# Mutations in a nanobody directed at a Mor transcription activator domain-containing protein

The target was a Mor transcription activator domain-containing protein from Hyphomicrobiales.

Target sequence: MSDELRSAELLHLLGQADFVRLAETYGGRRLYVPASSDDTALAKDLGATAAKKLARRYSGSYIRVPLARELRARQYREAGASNGDIAGRLGITETGVDKLFRRMPDKPVKGSRDPRQTDLFSSN

Starting nanobody, numbered sequentially and not by an antibody scheme: EVQLVESGGGLVQPGRSLTLSCAASGFTISNRVNGWYRQAPGKQRELVAAIFSSRGAAADSVKGRFTISRDNAKNSIYLQMNSLRPEDTALYYCAATEGSRYEFYWGQGTQVTVSS

A model of the two together, with the target as the first chain:
Amino acid sequence: MSDELRSAELLHLLGQADFVRLAETYGGRRLYVPASSDDTALAKDLGATAAKKLARRYSGSYIRVPLARELRARQYREAGASNGDIAGRLGITETGVDKLFRRMPDKPVKGSRDPRQTDLFSSN
Amino acid sequence: EVQLVESGGGLVQPGRSLTLSCAASGFTISNRVNGWYRQAPGKQRELVAAIFSSRGAAADSVKGRFTISRDNAKNSIYLQMNSLRPEDTALYYCAATEGSRYEFYWGQGTQVTVSS
């Protein structure tokens, strides 16, 4: 499965906030998904809801968690993040951030935070 | 109100082509992750294609045969299905996220049946 398809599947399974937390915590690594979501390191890292969803879909398997840099960069920019902020979160240079956006035919518009999504980026 | 409406399914012979369409209303699909899923009888729903901005990817089982695309002006996504096989018989669903609310939406599905 390509990194693009894995990212889409995880985003649709977890929602935006939990997907971003997964990619920030485990991106670029293999993750073992235990059959039980209770009292696991995964539940401690991602929260019980996300751990339960992962267990239901991937129980007893390893998954490769994508870095999802392009998708994360877009989401951070739409939430109002600067190039410097995005570079810091992705672990790349500001020049690297410019290159990511240059490769996007449909560049994101820098936005303001949606009041109804206050938790999405509150723990920068 | 948020809606996704799939169309373009039908009965076709093996080796033929179909184009599925998914029209979104009540939200904008541009700059979002959209996808096509399918579910055959007795199987789990599986992701067959996804699109980020204007770049798409297809699952290995349909790679080279299925292509996802998006038309932002029509607020629609498409699945071009070529060289159809009986194994592609399934109910096909359009899926999208609404970025400002991070809610996940599905359509009702459109049936594709590939049979002699």

All structures and binding outcomes described here were predicted by computer, and none was measured.

## R101Y

The R101Y variant was predicted to bind about as tightly as the starting design. In the binder's CDR3, R101 had made no consistent contact, and tyrosine only grazed target Q16 and Q117, so there was apparently little to gain or lose. The starting design remained the parent sequence, the best design so far.

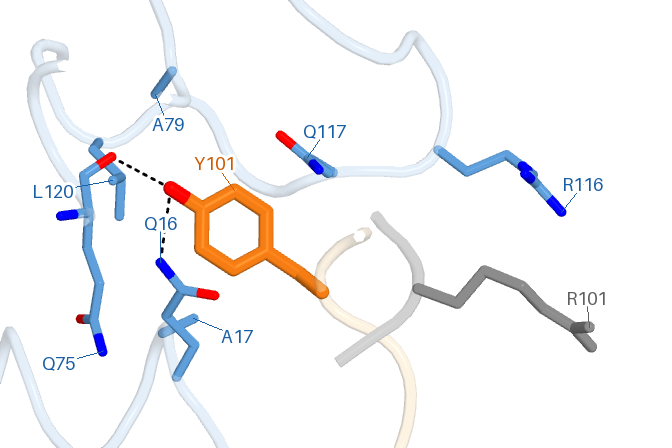
Binder mutation R101Y, with the old side chain in gray, the new one in orange and target residues, including Q16, R116 and Q117, in blue. These views use one predicted model apiece and draw its polar contacts as dashes; the text counts only contacts that most of the models share.

## A50F + G99S

A50F + G99S, applied to this binder, yielded a far looser predicted binder and was dropped. A50 in CDR2 had lightly touched target L5 and A8, while G99 in CDR3 had no regular partner. The variant could not be placed reliably on the target. A phenyl ring may have been too large to sit against that helix, but the effects of the two mutations could not be separated.

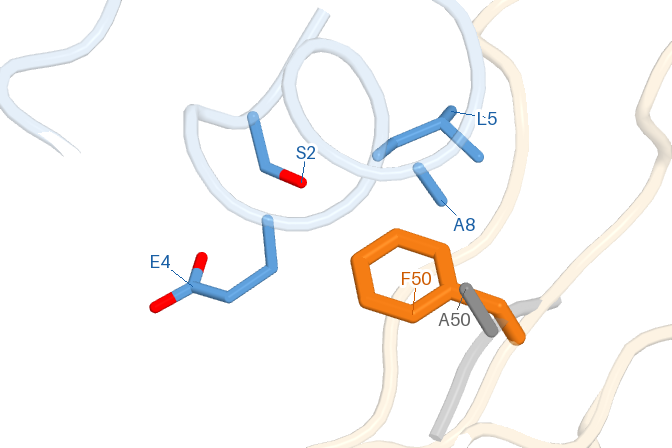
Binder mutation A50F with target S2, E4, L5 and A8.

## S54G + A58Y

The S54G + A58Y variant was a better predicted binder than the parent sequence. Both positions lay in CDR2. S54 had rested against target P105, a contact that glycine gave up, and position 58 only brushed target L5 with either side chain. The contacts therefore did not explain the gain. Glycine may have eased the loop's conformation, but neither mutation was tested alone. Both were carried forward.

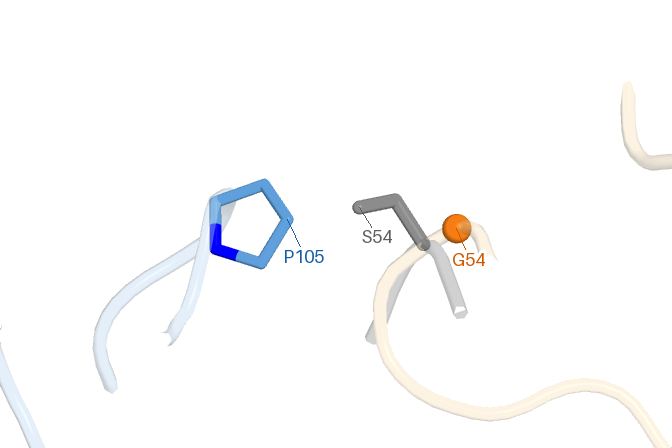
Binder mutation S54G with target P105.

## A50G

The verdict on A50G was reduced predicted binding. The methyl group of binder A50 had lain at the edge of contact with target L5 and A8, and glycine kept only the touch on L5. Elsewhere, binder A57 lost its packing against target E4. Alanine, which was retained, probably filled a small space or steadied the CDR2 backbone.

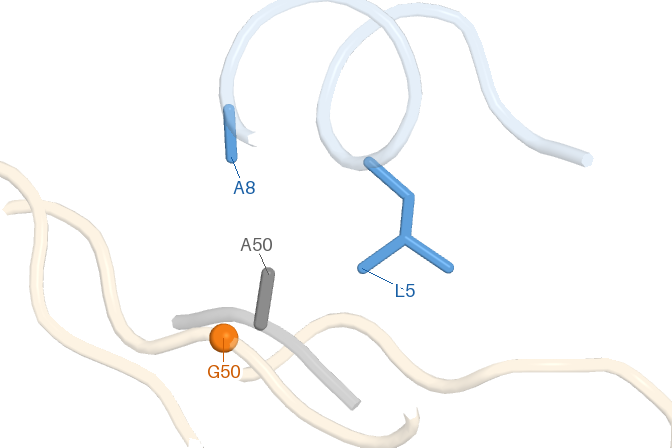
Binder mutation A50G with target L5 and A8.

## A57W

The A57W variant was predicted to bind far less tightly than the parent sequence. A57 in CDR2 had nestled against target E4 and L5, whereas tryptophan gave no dependable model of the complex. An indole ring was probably too bulky for so close an approach to the helix, and alanine stayed.

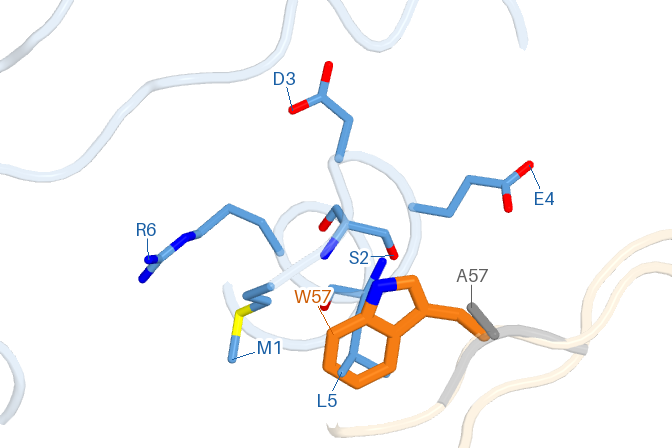
Binder mutation A57W, with the variant laid onto the earlier design's pose beside target residues M1 to R6.

## N34Y

Introducing N34Y into CDR1 yielded a looser predicted binder. Both side chains merely skimmed target H12, and the differences arose elsewhere. Binder V33 gained packing against target H12 and binder R55 against target P105, but binder Y37 lost its packing on H12 and binder A57 came away from target E4 and L5. The larger residue seemed to shift the interface unfavorably, and N34 was kept.

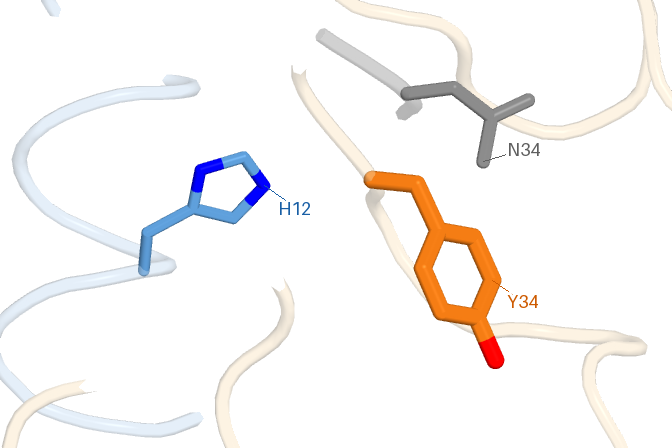
Binder mutation N34Y with target H12.

## A59S

The A59S variant was predicted to be as good a binder as the parent sequence. This CDR2 position made only marginal contact with target L5 before and after, so the added hydroxyl apparently mattered little. The parent sequence was unchanged.

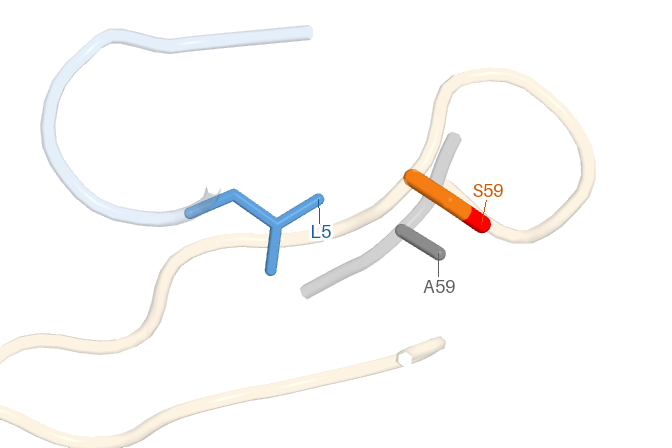
Binder mutation A59S with target L5.

## F104I

The verdict on F104I was improved predicted binding. Phenylalanine and isoleucine at this CDR3 position both packed against target H12, so no new partner accounted for the gain. The smaller, branched side chain may have fitted more comfortably beside the histidine while preserving a hydrophobic contact. F104I joined S54G + A58Y in the parent sequence.

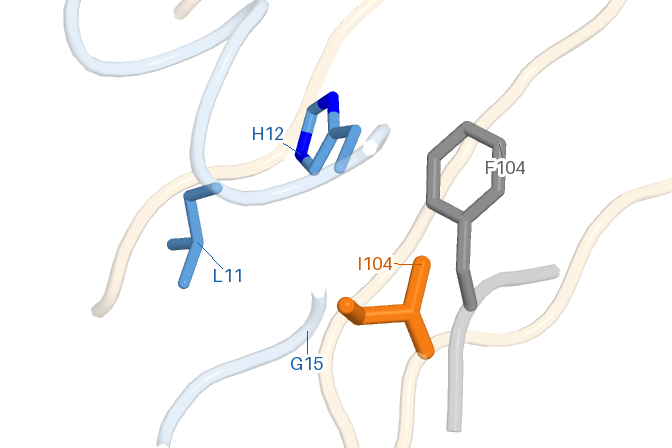
Binder mutation F104I with target L11, H12 and G15.

## Y102N

The Y102N variant was predicted to bind about as tightly as the parent sequence. Y102 in CDR3 had leaned on target Q16. Asparagine instead lay against target A17 and hydrogen-bonded to its backbone, while binder framework residue R70 gained a salt bridge to target D106. These contacts may have offset the loss of the ring, but with no net advantage Y102 was retained.

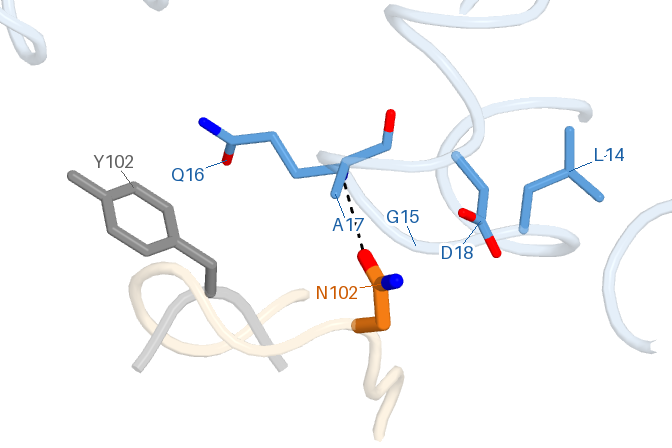
Binder mutation Y102N, with the old binder laid onto the new pose beside target residues L14 to D18.

## A95H

A95H, applied to this binder, yielded a far looser predicted binder and was discarded. A95, at the base of CDR3, had sat against target H12. Histidine kept that contact and added a hydrogen bond to H12, but the bond between the backbone of binder V33 and H12 disappeared. The larger side chain probably crowded the target histidine, gaining its hydrogen bond at the expense of a more useful one.

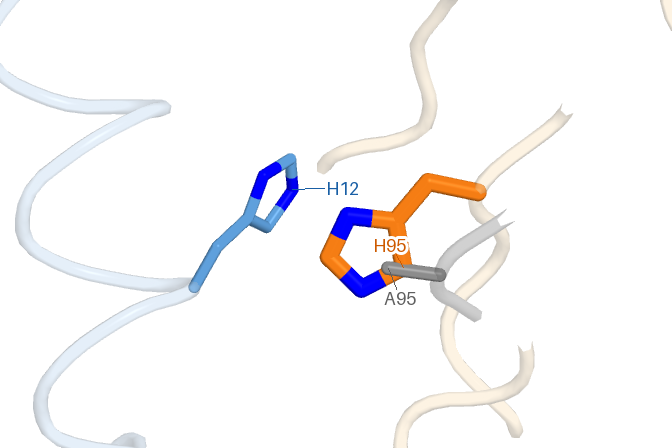
Binder mutation A95H with target H12.

## F52H

The F52H variant was as good a predicted binder as the parent sequence. F52 in CDR2 had packed against target E4 and A8, whereas histidine lay against target E70 and L71. Binder R55 also lost a salt bridge to target E4. The more polar ring seemed to trade one set of contacts for another of similar value, and it was not adopted.

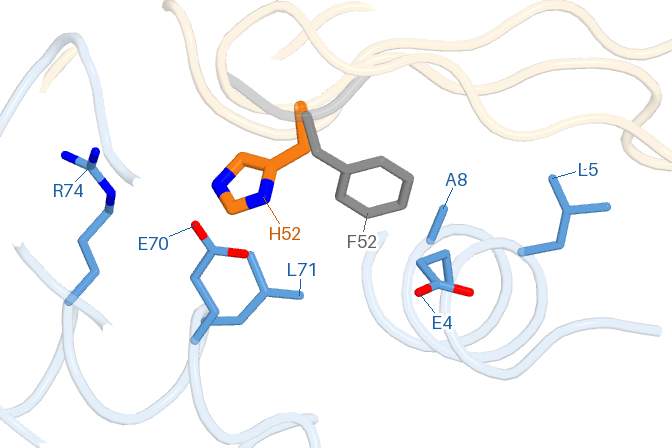
Binder mutation F52H with target residues including E4, A8, E70 and L71.

## V33L

The verdict on V33L was reduced predicted binding. Like valine, leucine at this CDR1 position packed against target A8, L11 and L71, and its backbone hydrogen-bonded to target H12. Binder Y102 even gained contact with target L11, so the contacts left the decline unexplained. This hydrophobic patch may have had too little room for a longer side chain. V33 was kept.

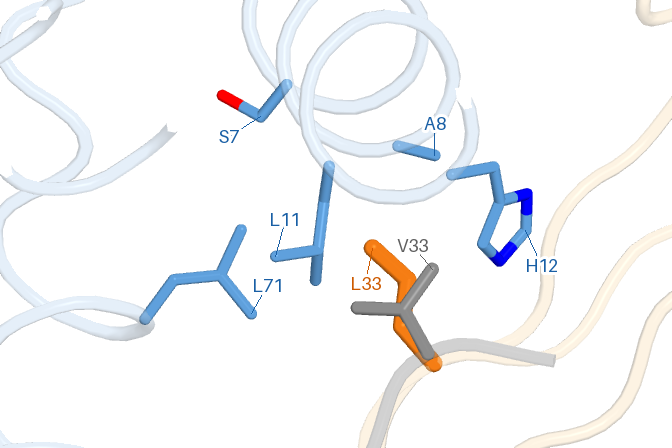
Binder mutation V33L with target S7, A8, L11, H12 and L71.

## V33T

The V33T variant was expected to bind about as tightly as the parent sequence. Threonine preserved the packing against target A8 and L11 and the backbone bond to target H12, losing only the contact with target L71. Threonine resembles valine in size and branching, so its tolerance, set against the leucine result, suggested that shape mattered more here than hydrophobicity. The parent sequence kept valine.

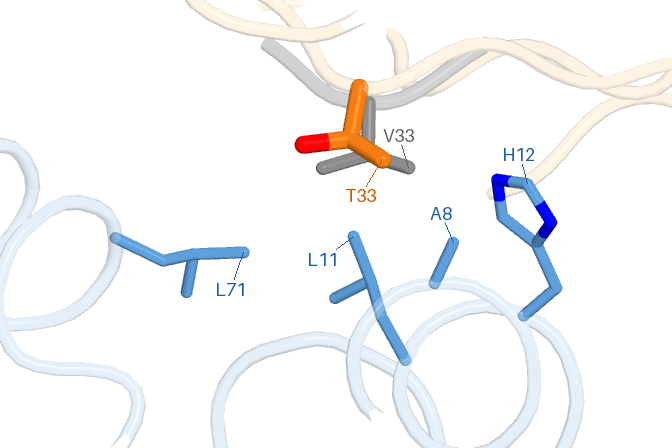
Binder mutation V33T with target A8, L11, H12 and L71.

## F52I

Introducing F52I yielded a tighter predicted binder. Isoleucine kept the contact with target E4 and gave up that with target A8, and the gains appeared elsewhere. Binder S53 formed a backbone-to-backbone hydrogen bond with target D106, binder R55 bonded to the backbone of target R103, and binder R70 made a salt bridge with D106. A branched aliphatic residue may have let CDR2 settle against this stretch of the target better than either ring had. F52I was carried forward.

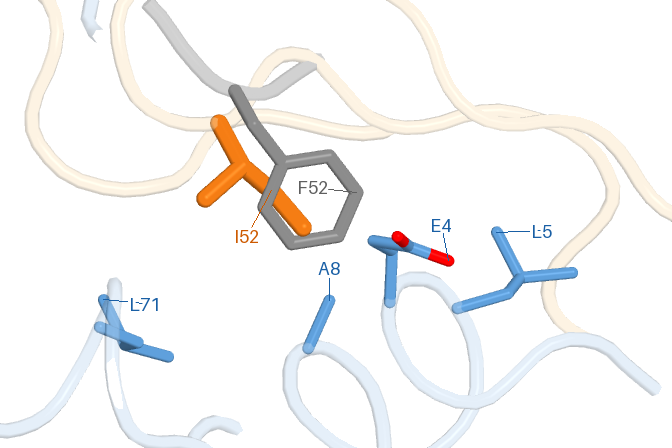
Binder mutation F52I with target E4, L5, A8 and L71.

## I104F

The I104F variant was a far worse predicted binder than the parent sequence. The restored phenylalanine reached target L11 as well as H12, but the backbone of binder S100 lost its hydrogen bonds to target Q16 and Q117. The ring's extra contact probably came at the cost of displacing CDR3. This agreed with the earlier comparison at position 104, and isoleucine stayed.

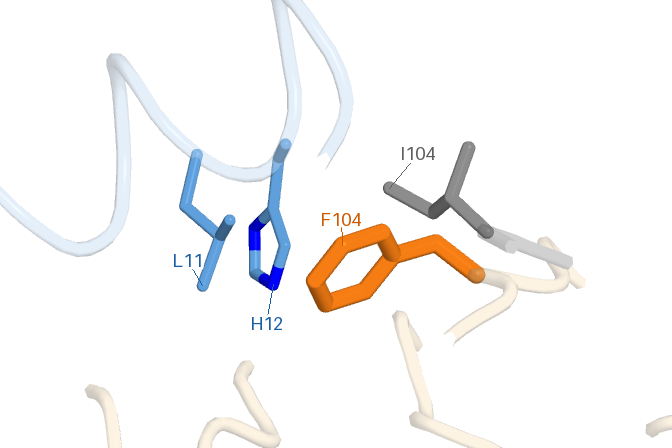
Binder mutation I104F with target L11 and H12.

## G54L

The verdict on G54L was reduced predicted binding. Binder G54 had only grazed target P105 and D106. Leucine packed against both, and binder A95 drew closer to target H12. However, binder S53 lost its packing on target M104 and its backbone bond to D106, and binder R55 lost its bond to target R103. The bulky side chain apparently held CDR2 away from its backbone partners, and glycine was retained.

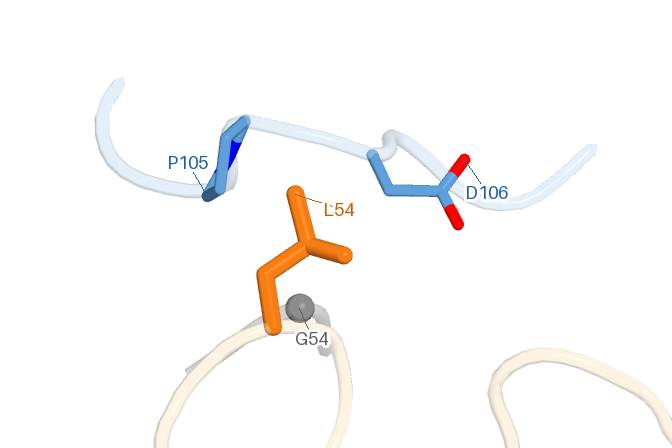
Binder mutation G54L with target P105 and D106.

## A95L

The A95L variant was predicted to bind less tightly than the parent sequence, in which A95 now touched target H12 only lightly. Leucine pressed against H12, and binder R32 gained a hydrogen bond to target Q16. In exchange, binder S100 lost its backbone bonds to target Q16 and Q117, and binder Y102 left target Q75. As with histidine, extra bulk here seemed to disturb the surrounding contacts, so alanine stayed.

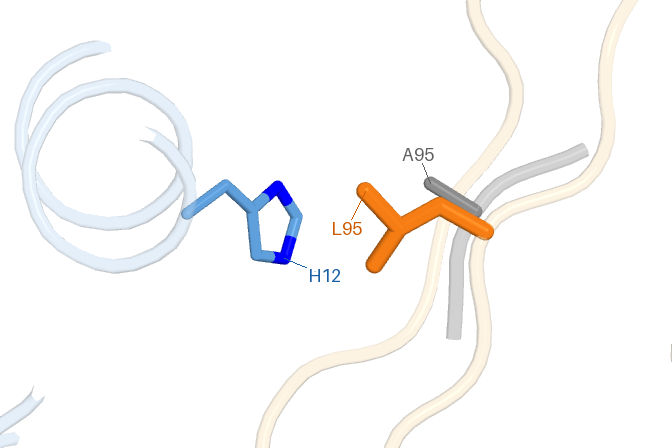
Binder mutation A95L with target H12.

## A59L

A59L yielded a binder predicted to be equivalent to the parent sequence and was not adopted. Leucine turned a glancing contact with target L5 into fuller packing. Since neither this nor serine changed the outcome, binder position 59 probably lay at a tolerant edge of the interface.

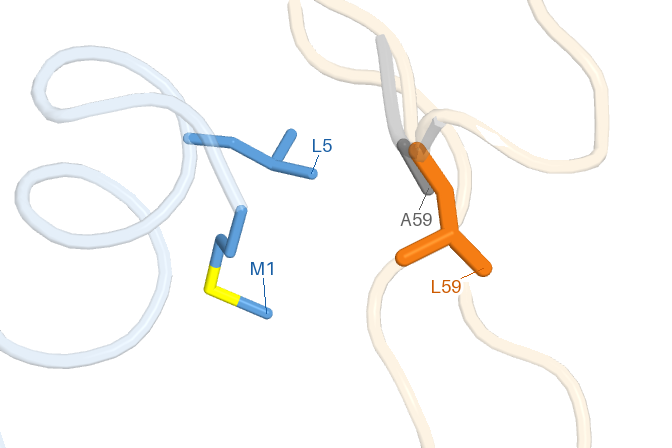
Binder mutation A59L with target M1 and L5.

## F52I + S54G + A58Y + F104I

The best design overall carried F52I + S54G + A58Y + F104I. It was predicted to bind far better than the starting nanobody, and its interface was modelled with confidence.

Final sequence: EVQLVESGGGLVQPGRSLTLSCAASGFTISNRVNGWYRQAPGKQRELVAAIISGRGAYADSVKGRFTISRDNAKNSIYLQMNSLRPEDTALYYCAATEGSRYEIYWGQGTQVTVSS

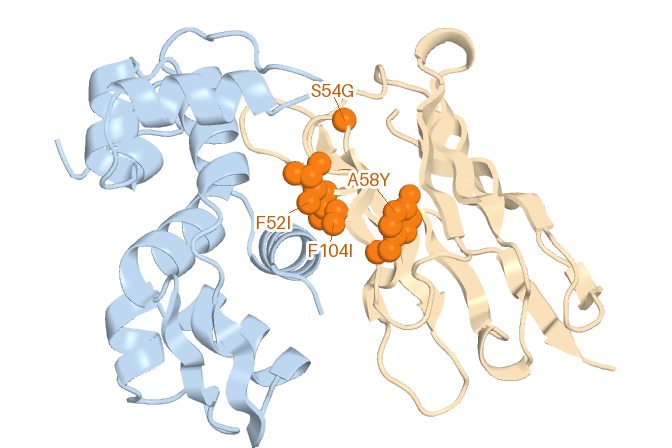
The whole final complex, with the target in pale blue, the binder in pale orange and the side chains that differ from the start as orange spheres.

## What the predictions favored against this target

The modelled interface centered on the target helix bearing L5, A8, L11 and H12. Binder V33, Y37 and I104 surrounded target H12, which hydrogen-bonded to Y37 and the V33 backbone. Binder L47, I52 and A57 covered the earlier part of that helix. Here the predictions favored compact side chains on the binder: valine or threonine at 33, isoleucine at 52 and 104, and alanine at 50, 57 and 95.

Polar contacts flanked this core. Binder S53 hydrogen-bonded to target R74 and D106, and binder R55 engaged target E70 and R103, with glycine favored between them at binder position 54. Binder R32 and R70 formed salt bridges with target E78 and D106, respectively, and binder Q44 bonded to target R57. In CDR3, the S100 backbone held target Q16 and Q117, while Y102 lay across target L11, Q16, Q75 and E78. The substitutions tried at binder positions 59, 101 and 102 made little difference, and the contribution of Y58 was never isolated.

The predictions argued against added bulk at binder positions 33, 34, 54, 57 and 95, against phenylalanine at 104, and against glycine, and possibly a large ring, at 50. Larger side chains often gained a contact while their neighbors lost others. Predicted binding was best when the side chains facing the helix were compact and the surrounding backbone hydrogen bonds stayed intact.